Side-chain swaps in a minibinder against a Rieske domain protein

The target was a Rieske (2Fe-2S) domain protein from Chloroflexota.

Target sequence: MGQWYAVAKTKDIRPGEVKHVELQGKEIGIYEVDGEYYAISDICSHEYARLSEGEFYPDEYLVECPLHGSQFDIRTGRPRSLPAVRPVPVYQIRVNGDDLEIYLD

Starting binder sequence: GVLERLIARMRELFRDDPELFEELVDYFRNYGEDFSEEALAEIERLYGKMTPEQFERFLEILARRNKELRREAERRRRRRQ

This is the structural model for those sequences.
């Protein structure tokens, strides 16, 4: 049985910046593009590095891992460049009032 | 015409390296936006066969190309503005 968890306020996500949150031991990055929110694991699937500390290209829906430059689509978690070859987990995220909520099973 | 030729072509694992197999087939074909799941799985198996030295060179090539992609994206953004 999954639940929605409040992890941040919408005001905490500045345009062009990525919010890192931890929820039940999972590191998750929250992205905003044109009023829509996306959440993917903040851990690069190639080697440990926080994607939220890399470059974010909102027009392309991409985040780039700071370690070796793997790019991931923030909507699907899929790599769009090498060396990463595995997707990162994607999380459902919603706005509830002033809160951003993430669904976890 | 898919990545399967590419992967089979990494044949014998770069057979003496010809420039780390043509700089990894010059982009895994532009490292297109459409890496299929099958292609990614084959690339992952390829990683498991590389020597550490081969993989290090591979990473150097990717780093250079990712930098070029960032510069191109920046140029496109400026043209639109």
């Amino acid at each position: 049985m999954g639940q929605w968890y409040a992890v941040a306020k919408t005001k905490d996500i500045r345009p062009g910046e990525v919010k890192h949150v931890e929820l039940q031991g999972k590191e998750i990055g929250i992205y905003e593009v044109d009023g829509e929110y996306y959440a993917i694991s903040d851990i690069c699937s190639h080697e440990y590095a926080r994607l939220s500390e890399g470059e974010f290209y909102p027009d392309e829906y991409l985040v780039e891992c700071p370690l070796h430059g793997s790019q991931f689509d923030i909507r699907t978690g899929r790599p769009r460049s090498l060396p990463a070859v595995r997707p990162v987990p994607v999380y459902q995220i919603r706005v509830n009032g002033d809160d951003l909520e993430i669904y976890l099973d | 015409g898919v990545l399967e030729r590419l992967i089979a072509r990494m044949r014998e694992l770069f057979r003496d390296d010809p420039e780390l197999f043509e700089e990894l087939v010059d982009y895994f074909r532009n490292y297109g936006e459409d890496f299929s799941e099958e292609a990614l799985a084959e690339i992952e198996r390829l990683y498991g066969k590389m020597t550490p030295e081969q993989f290090e060179r591979f990473l150097e090539i990717l780093a250079r190309r990712n930098k070029e992609l960032r510069r191109e994206a920046e140029r496109r953004r400026r043209r639109r503005q």

All structures and binding effects described here were computed, not measured, and may be mistaken.

The first variant placed isoleucine instead of Tyr31 and aspartate instead of Glu33 in the binder, and was predicted to be neutral. Tyr31 had rested against the target's Ser81, and Glu33 had grazed its Arg80. Neither shorter replacement kept a consistent contact, which suggested that these interactions contributed little. The starting design remained the current lead.

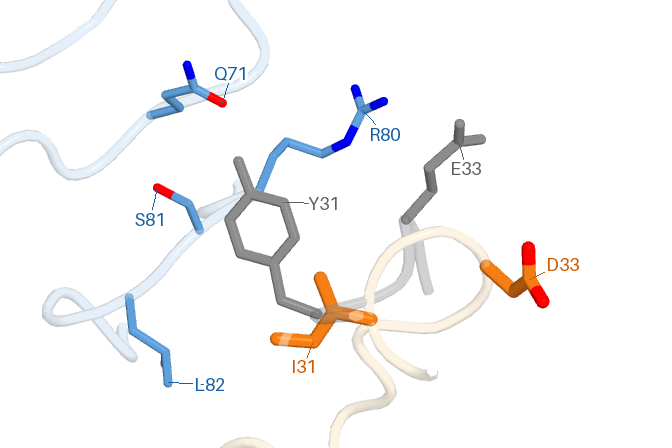
Isoleucine in place of Tyr31 and aspartate in place of Glu33, with old side chains in gray, new ones in orange and target residues Gln71, Arg80, Ser81 and Leu82 in blue. In every panel, a dashed line is a polar contact in that particular model; some don't hold up in repeat predictions, and the text doesn't count them.

Lysine in place of Ala73, in the binder's fourth helix, was predicted to be harmless. Alanine had made no lasting contact, whereas lysine reached the target's Glu60 and formed a salt bridge. Exposed charge pairs often gain little over contact with water, which may explain the lack of benefit. The swap was not kept.

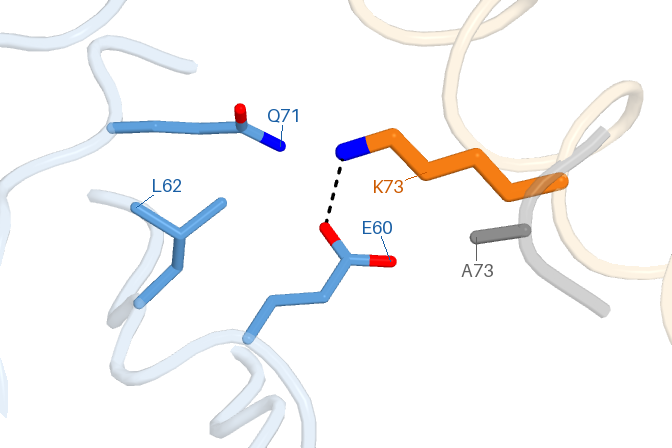
Lysine in place of Ala73, with target residues Glu60, Leu62 and Gln71.

With lysine in place of Ala63, in the same helix, the design was expected to be a much stronger binder. The long side chain lay against the target's His68, where alanine had made no regular contact. Elsewhere, the binder's Leu59 gained contact with target His46, and its Ile43 lost contact with target Val85. Fuller coverage of the two histidines probably accounted for the gain. This variant became the current lead.

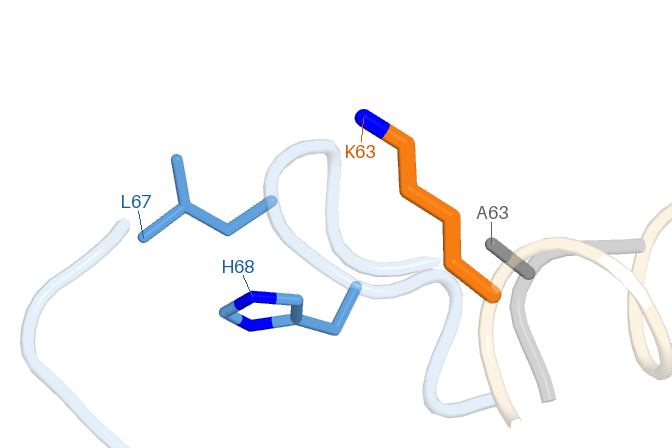
Lysine in place of Ala63, with target residues Leu67 and His68.

Glutamine in place of Glu44, together with tyrosine in place of Arg70, was predicted to be strongly deleterious. Glu44 had formed a salt bridge with the target's Arg86 and leaned on its Val85, but the uncharged glutamine only brushed Val85. Tyr70 kept arginine's contact with target Tyr57, touched Glu60 and hydrogen-bonded to Asp59. Nearby contacts also shifted, with the binder's Tyr47 leaving Val85. The lost charge pair was a plausible cause, although the two effects could not be separated. Neither swap was kept.

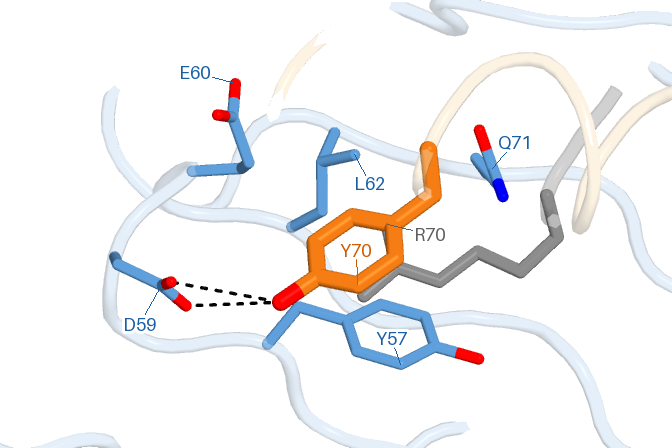
Tyrosine in place of Arg70, with target residues Tyr57, Asp59, Glu60, Leu62 and Gln71.

Tyrosine in place of Phe35, in the loop between the binder's second and third helices, was predicted to strengthen binding. Both rings lay against target residues Arg80, Ser81 and Leu82, and a backbone hydrogen bond to the target's Arg78 disappeared with the swap. The contacts therefore did not explain the gain, though a hydroxyl may suit a partly exposed site. Tyr35 joined Lys63 in the current lead.

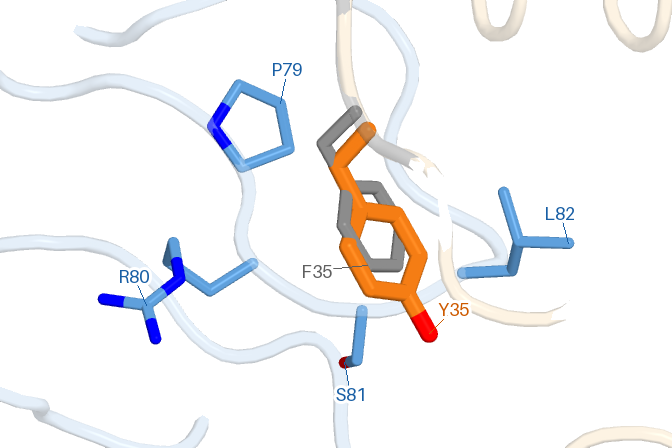
Tyrosine in place of Phe35, with target residues Pro79, Arg80, Ser81 and Leu82.

A variant with phenylalanine in place of Tyr27 and leucine in place of Tyr35 ranked far worse. Tyr27, in the binder's second helix, had only skimmed the target's Leu82, while Tyr35 had covered Arg80 through Leu82. The new complex could not be modelled reliably, so its contacts were unknown. Removing the broad ring at position 35 seemed the likelier cause, but a role for the Tyr27 hydroxyl was not excluded. Both swaps were dropped.

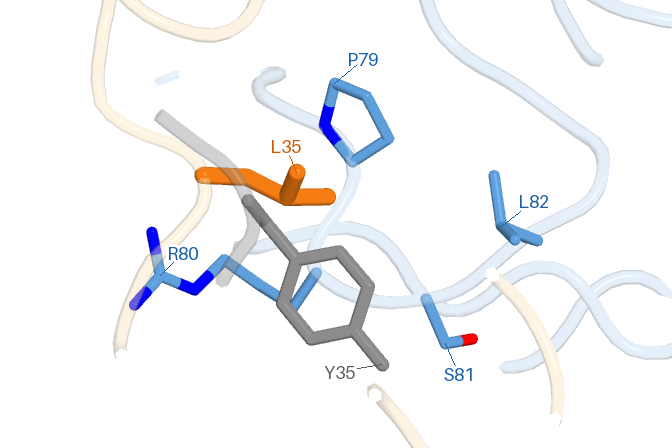
Leucine in place of Tyr35, with target residues Pro79, Arg80, Ser81 and Leu82.

Phenylalanine in place of Tyr47, in the binder's third helix, was predicted to be very harmful. Tyrosine had sat against the target's Pro83 and Val85 and hydrogen-bonded to the Pro83 backbone. No dependable binding arrangement emerged for the variant. Because only a hydroxyl had been removed, that hydrogen bond appeared important for positioning the binder. Tyr47 stayed.

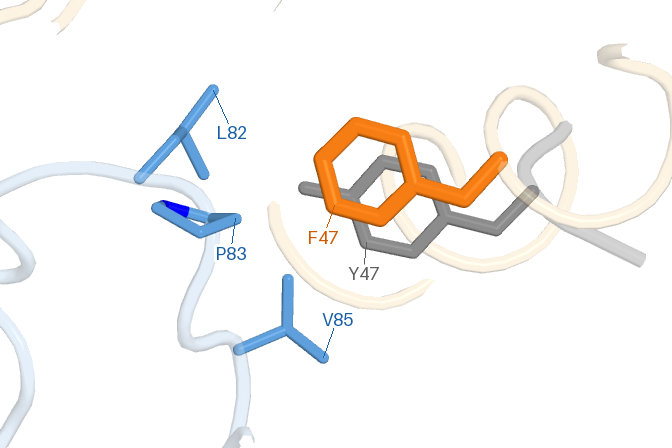
Phenylalanine in place of Tyr47, with target residues Leu82, Pro83 and Val85.

Putting lysine in place of Glu37, also in the third helix, was predicted to weaken binding sharply. Glutamate had paired with the target's Arg78, whereas lysine found no stable partner and would be expected to repel that arginine. The binder's Lys63 and Asn66 also lost their contacts with target His68, suggesting that the disturbance spread across the interface. The swap was rejected.

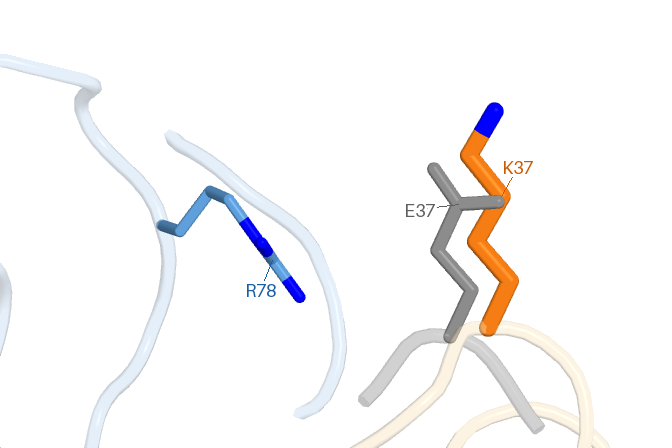
Lysine in place of Glu37, with target residue Arg78.

Glutamate in place of Leu59, combined with lysine in place of Ala73, was predicted to be beneficial. Leucine had touched the target's His46, His68 and Pro83. Glutamate gave up Pro83 but hydrogen-bonded to both histidines, despite lying near the like charge of target Glu47. Lys73 again paired with target Glu60, while the binder's Asn66 lost a hydrogen bond to the His68 backbone. The earlier neutral result for Lys73 pointed to Glu59 as the main contributor, although it was never tested alone. Both swaps entered the current lead.

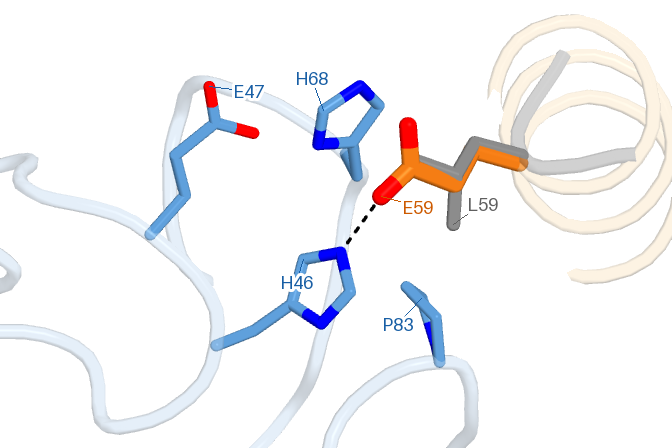
Glutamate in place of Leu59, with target residues His46, Glu47, His68 and Pro83.

The variant with glutamine in place of Leu40 was expected to be a weaker binder. From the binder's third helix, leucine had contacted the target's Pro79 and Val85. Glutamine retained only Val85, and the binder's Tyr35 lost contact with target Leu82. A polar amide was probably a poor match for this hydrophobic patch, and Leu40 was retained.

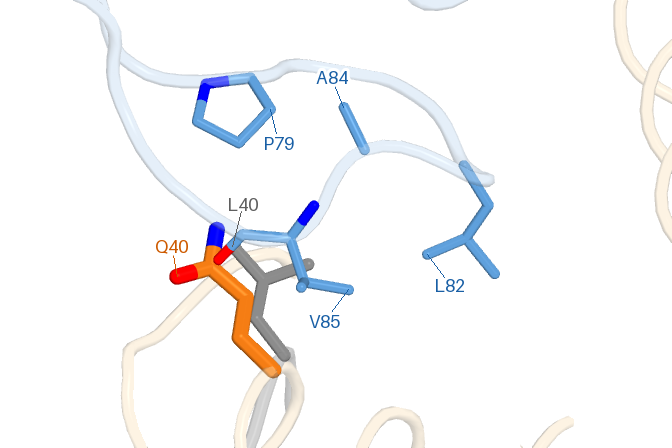
Glutamine in place of Leu40, with target residues Pro79, Leu82, Ala84 and Val85.

Phenylalanine in place of Arg70 was predicted to be deleterious. In the current lead, arginine lay against the target's Tyr57 and formed a salt bridge with its Glu60. The ring preserved the Tyr57 contact but could not pair with Glu60, and the binder's Lys73 lost its bridge to that residue too. Positive charge thus seemed useful here, and Arg70 was left in place.

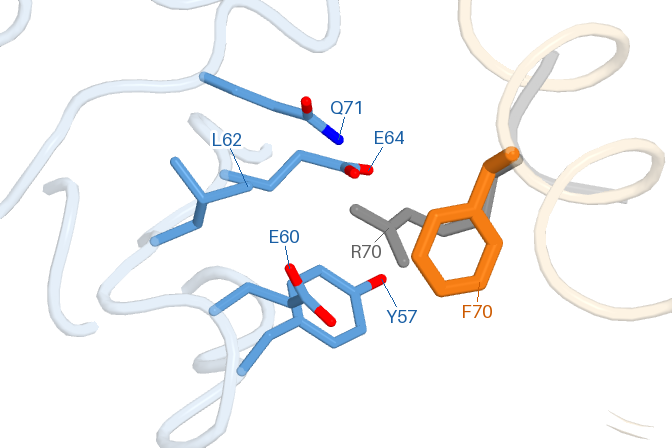
Phenylalanine in place of Arg70, with target residues Tyr57, Glu60, Leu62, Glu64 and Gln71.

With tyrosine in place of Ile43, the design ranked much worse. Isoleucine, in the binder's third helix, had touched the target's Leu82, and tyrosine reached Val85 as well. However, the binder's Tyr47 lost both its hydrogen bond and its packing with target Pro83, and Tyr35 came away from Leu82. The larger ring apparently displaced more valuable neighbors, and it was not adopted.

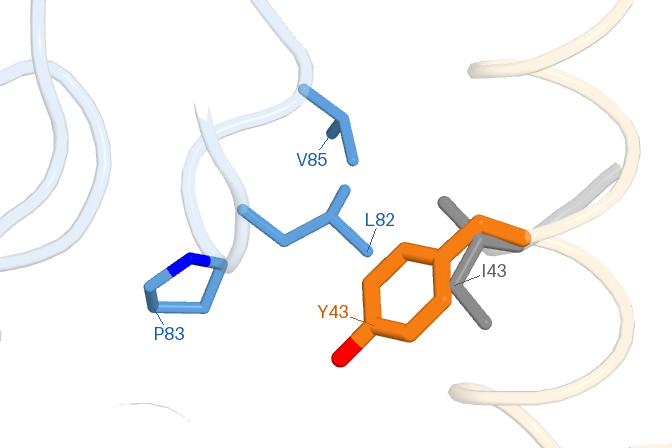
Tyrosine in place of Ile43, with target residues Leu82, Pro83 and Val85.

Leucine in place of Tyr47 was predicted to be harmful. It could not hydrogen-bond to the backbone of target Pro83 and made only glancing contact with Pro83 and Val85. The binder's Tyr35 again lost target Leu82. As with phenylalanine, the result was consistent with a need for the hydroxyl, though the contacts did not explain why leucine cost less. The current lead was unchanged.

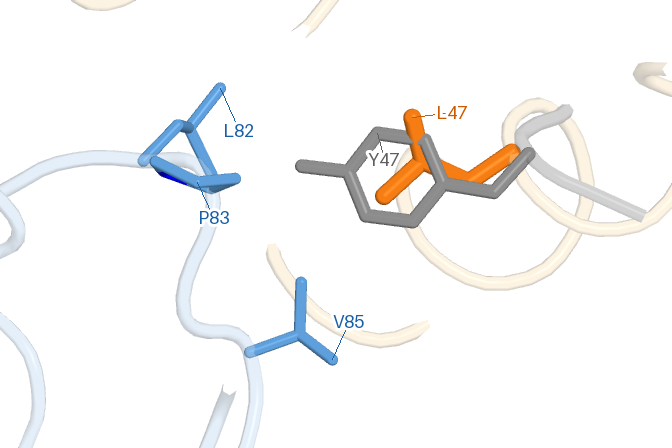
Leucine in place of Tyr47, with target residues Leu82, Pro83 and Val85.

Tyrosine in place of Leu40, along with leucine in place of Phe55, was predicted to weaken binding. Tyr40 kept the contacts with target Pro79 and Val85 and added a hydrogen bond to the Pro79 backbone. The binder's Tyr35 gained a hydrogen bond to the backbone of target Arg80 but left Leu82. In the fourth helix, Leu55 no longer reached the target's His46 as phenylalanine had. Either loss of packing could have outweighed the new bonds, and neither swap was retained.

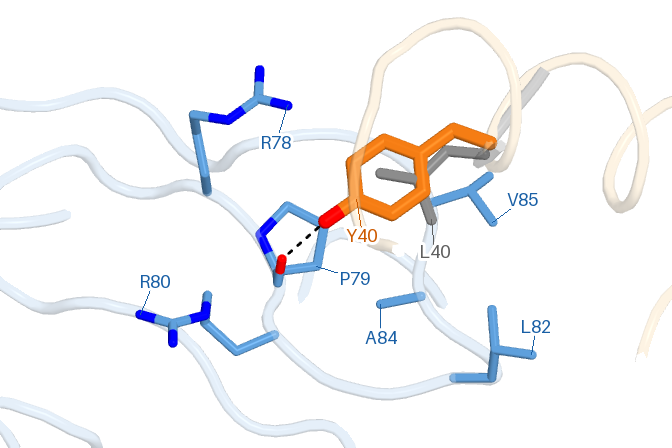
Tyrosine in place of Leu40, with target residues Arg78, Pro79, Arg80, Leu82, Ala84 and Val85.

When tyrosine in place of Leu40 was instead paired with arginine in place of Asn66, the design was expected to be a far weaker binder. Asn66, in the fourth helix, had hydrogen-bonded to the backbones of target Gly69 and Leu82. Arginine kept the Gly69 bond and lay against Gly69 and Gln71, but lost the Leu82 bond. Tyr40 again bonded to the target's Pro79 and now touched Leu82, while the binder's Tyr35 left Ser81 and Leu82 and its Arg77 lost a salt bridge with target Glu60. Compact asparagine may have fitted better between the two backbone segments, but its role was not isolated. Both swaps were discarded.

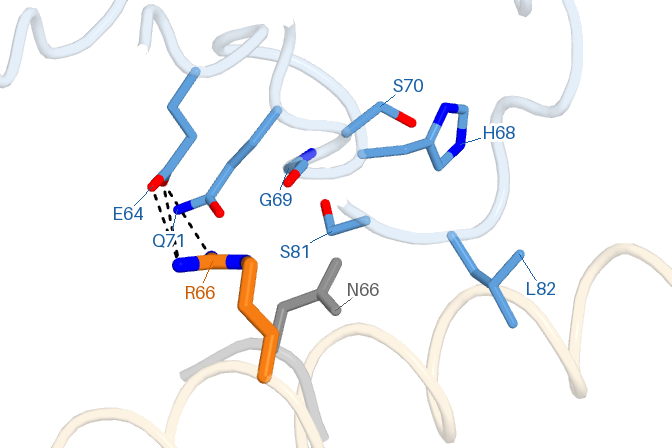
Arginine in place of Asn66, with target residues Glu64, His68, Gly69, Ser70, Gln71, Ser81 and Leu82.

Glutamine in place of Lys63 was predicted to be neutral. It lost lysine's hydrogen bond to the backbone of target Leu67 but still rested on His68. Together with the earlier gain over alanine, this suggested that reaching His68 mattered more than carrying a positive charge. The current lead kept Lys63.

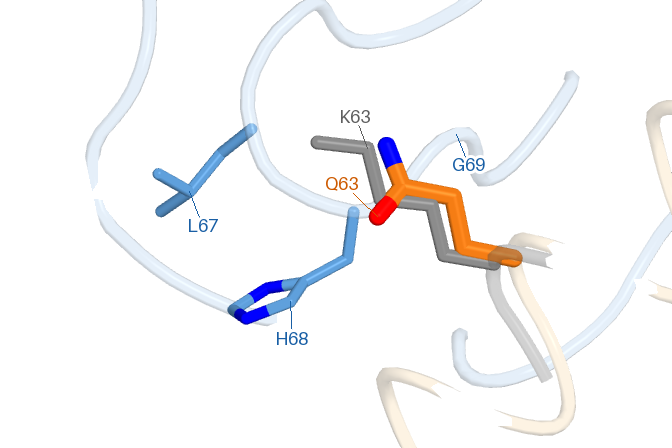
Glutamine in place of Lys63, with target residues Leu67, His68 and Gly69.

A variant with valine in place of Arg77, near the end of the binder's fourth helix, ranked no differently from the current lead. Arginine had touched the target's Glu60 and formed a salt bridge with it, whereas valine made no persistent contact. The bridge was perhaps redundant, since the binder's Arg70 and Lys73 also paired with Glu60. The swap was not carried forward.

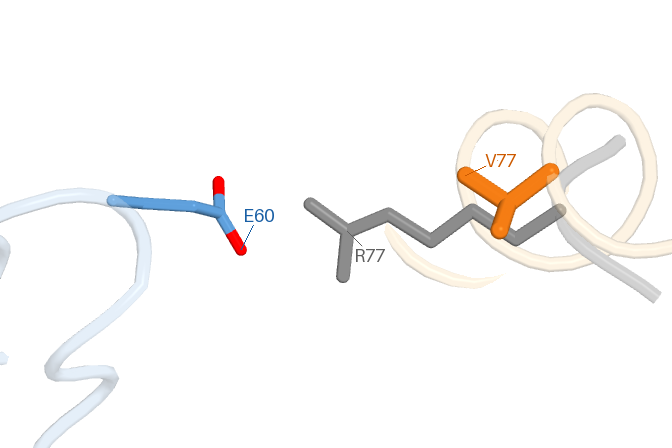
Valine in place of Arg77, with target residue Glu60.

Tryptophan in place of Leu40 was predicted to be deleterious. It extended leucine's contacts with target Pro79 and Val85 to Arg78 and Pro87. The binder's Tyr35 gained a hydrogen bond to the backbone of target Arg80 but lost Leu82, as it had with every replacement at position 40. Leucine therefore seemed to fill this site while leaving Tyr35 well seated, and it was kept.

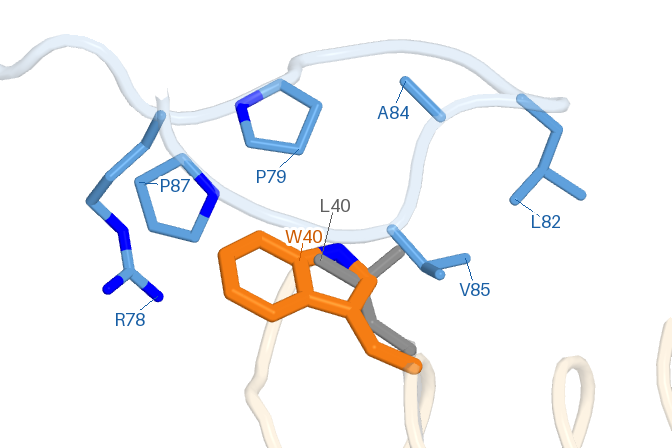
Tryptophan in place of Leu40, with target residues Arg78, Pro79, Leu82, Ala84, Val85 and Pro87.

The best design overall carried tyrosine in place of Phe35, glutamate in place of Leu59, and lysine in place of both Ala63 and Ala73. It ranked far better than the starting design, and its interface was modelled with confidence.

Final binder sequence: GVLERLIARMRELFRDDPELFEELVDYFRNYGEDYSEEALAEIERLYGKMTPEQFERFEEILKRRNKELRREKERRRRRRQ

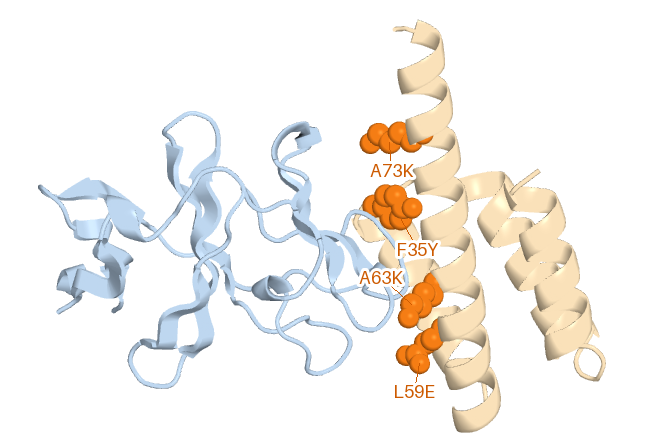
The whole final complex, with the target in pale blue, the binder in pale orange and side chains that differ from the start as orange spheres.

The predictions favored a close fit around the target loop bearing Pro79, Leu82, Pro83 and Val85. On the binder, this meant tyrosine at 35, medium-sized aliphatic residues at 40 and 43, and tyrosine at 47 to hydrogen-bond to the target backbone. Phe28 and Leu62 also covered the target's Leu82 but were not varied. Acidic residues suited the loop's flanking arginines, most clearly binder position 37 opposite Arg78 and possibly 44 opposite Arg86.

Along the binder's fourth helix, the predictions favored a long side chain at 63, either lysine or glutamine, against the target's His68, and arginine at 70 beside its Tyr57 and Glu60. Evidence from paired swaps also supported glutamate at 59 and phenylalanine at 55 near the target histidines, and asparagine at 66 between the Gly69 and Leu82 backbones. Binder positions 31, 33, 73 and 77 appeared tolerant. The changes to avoid were bulky rings at 40 or 43, a polar amide at 40, loss of the hydroxyl at 47, positive charge at 37 and an uncharged ring at 70. Added contacts tended to bring no predicted benefit when they came at the expense of the binder's existing hold on Leu82 and Pro83.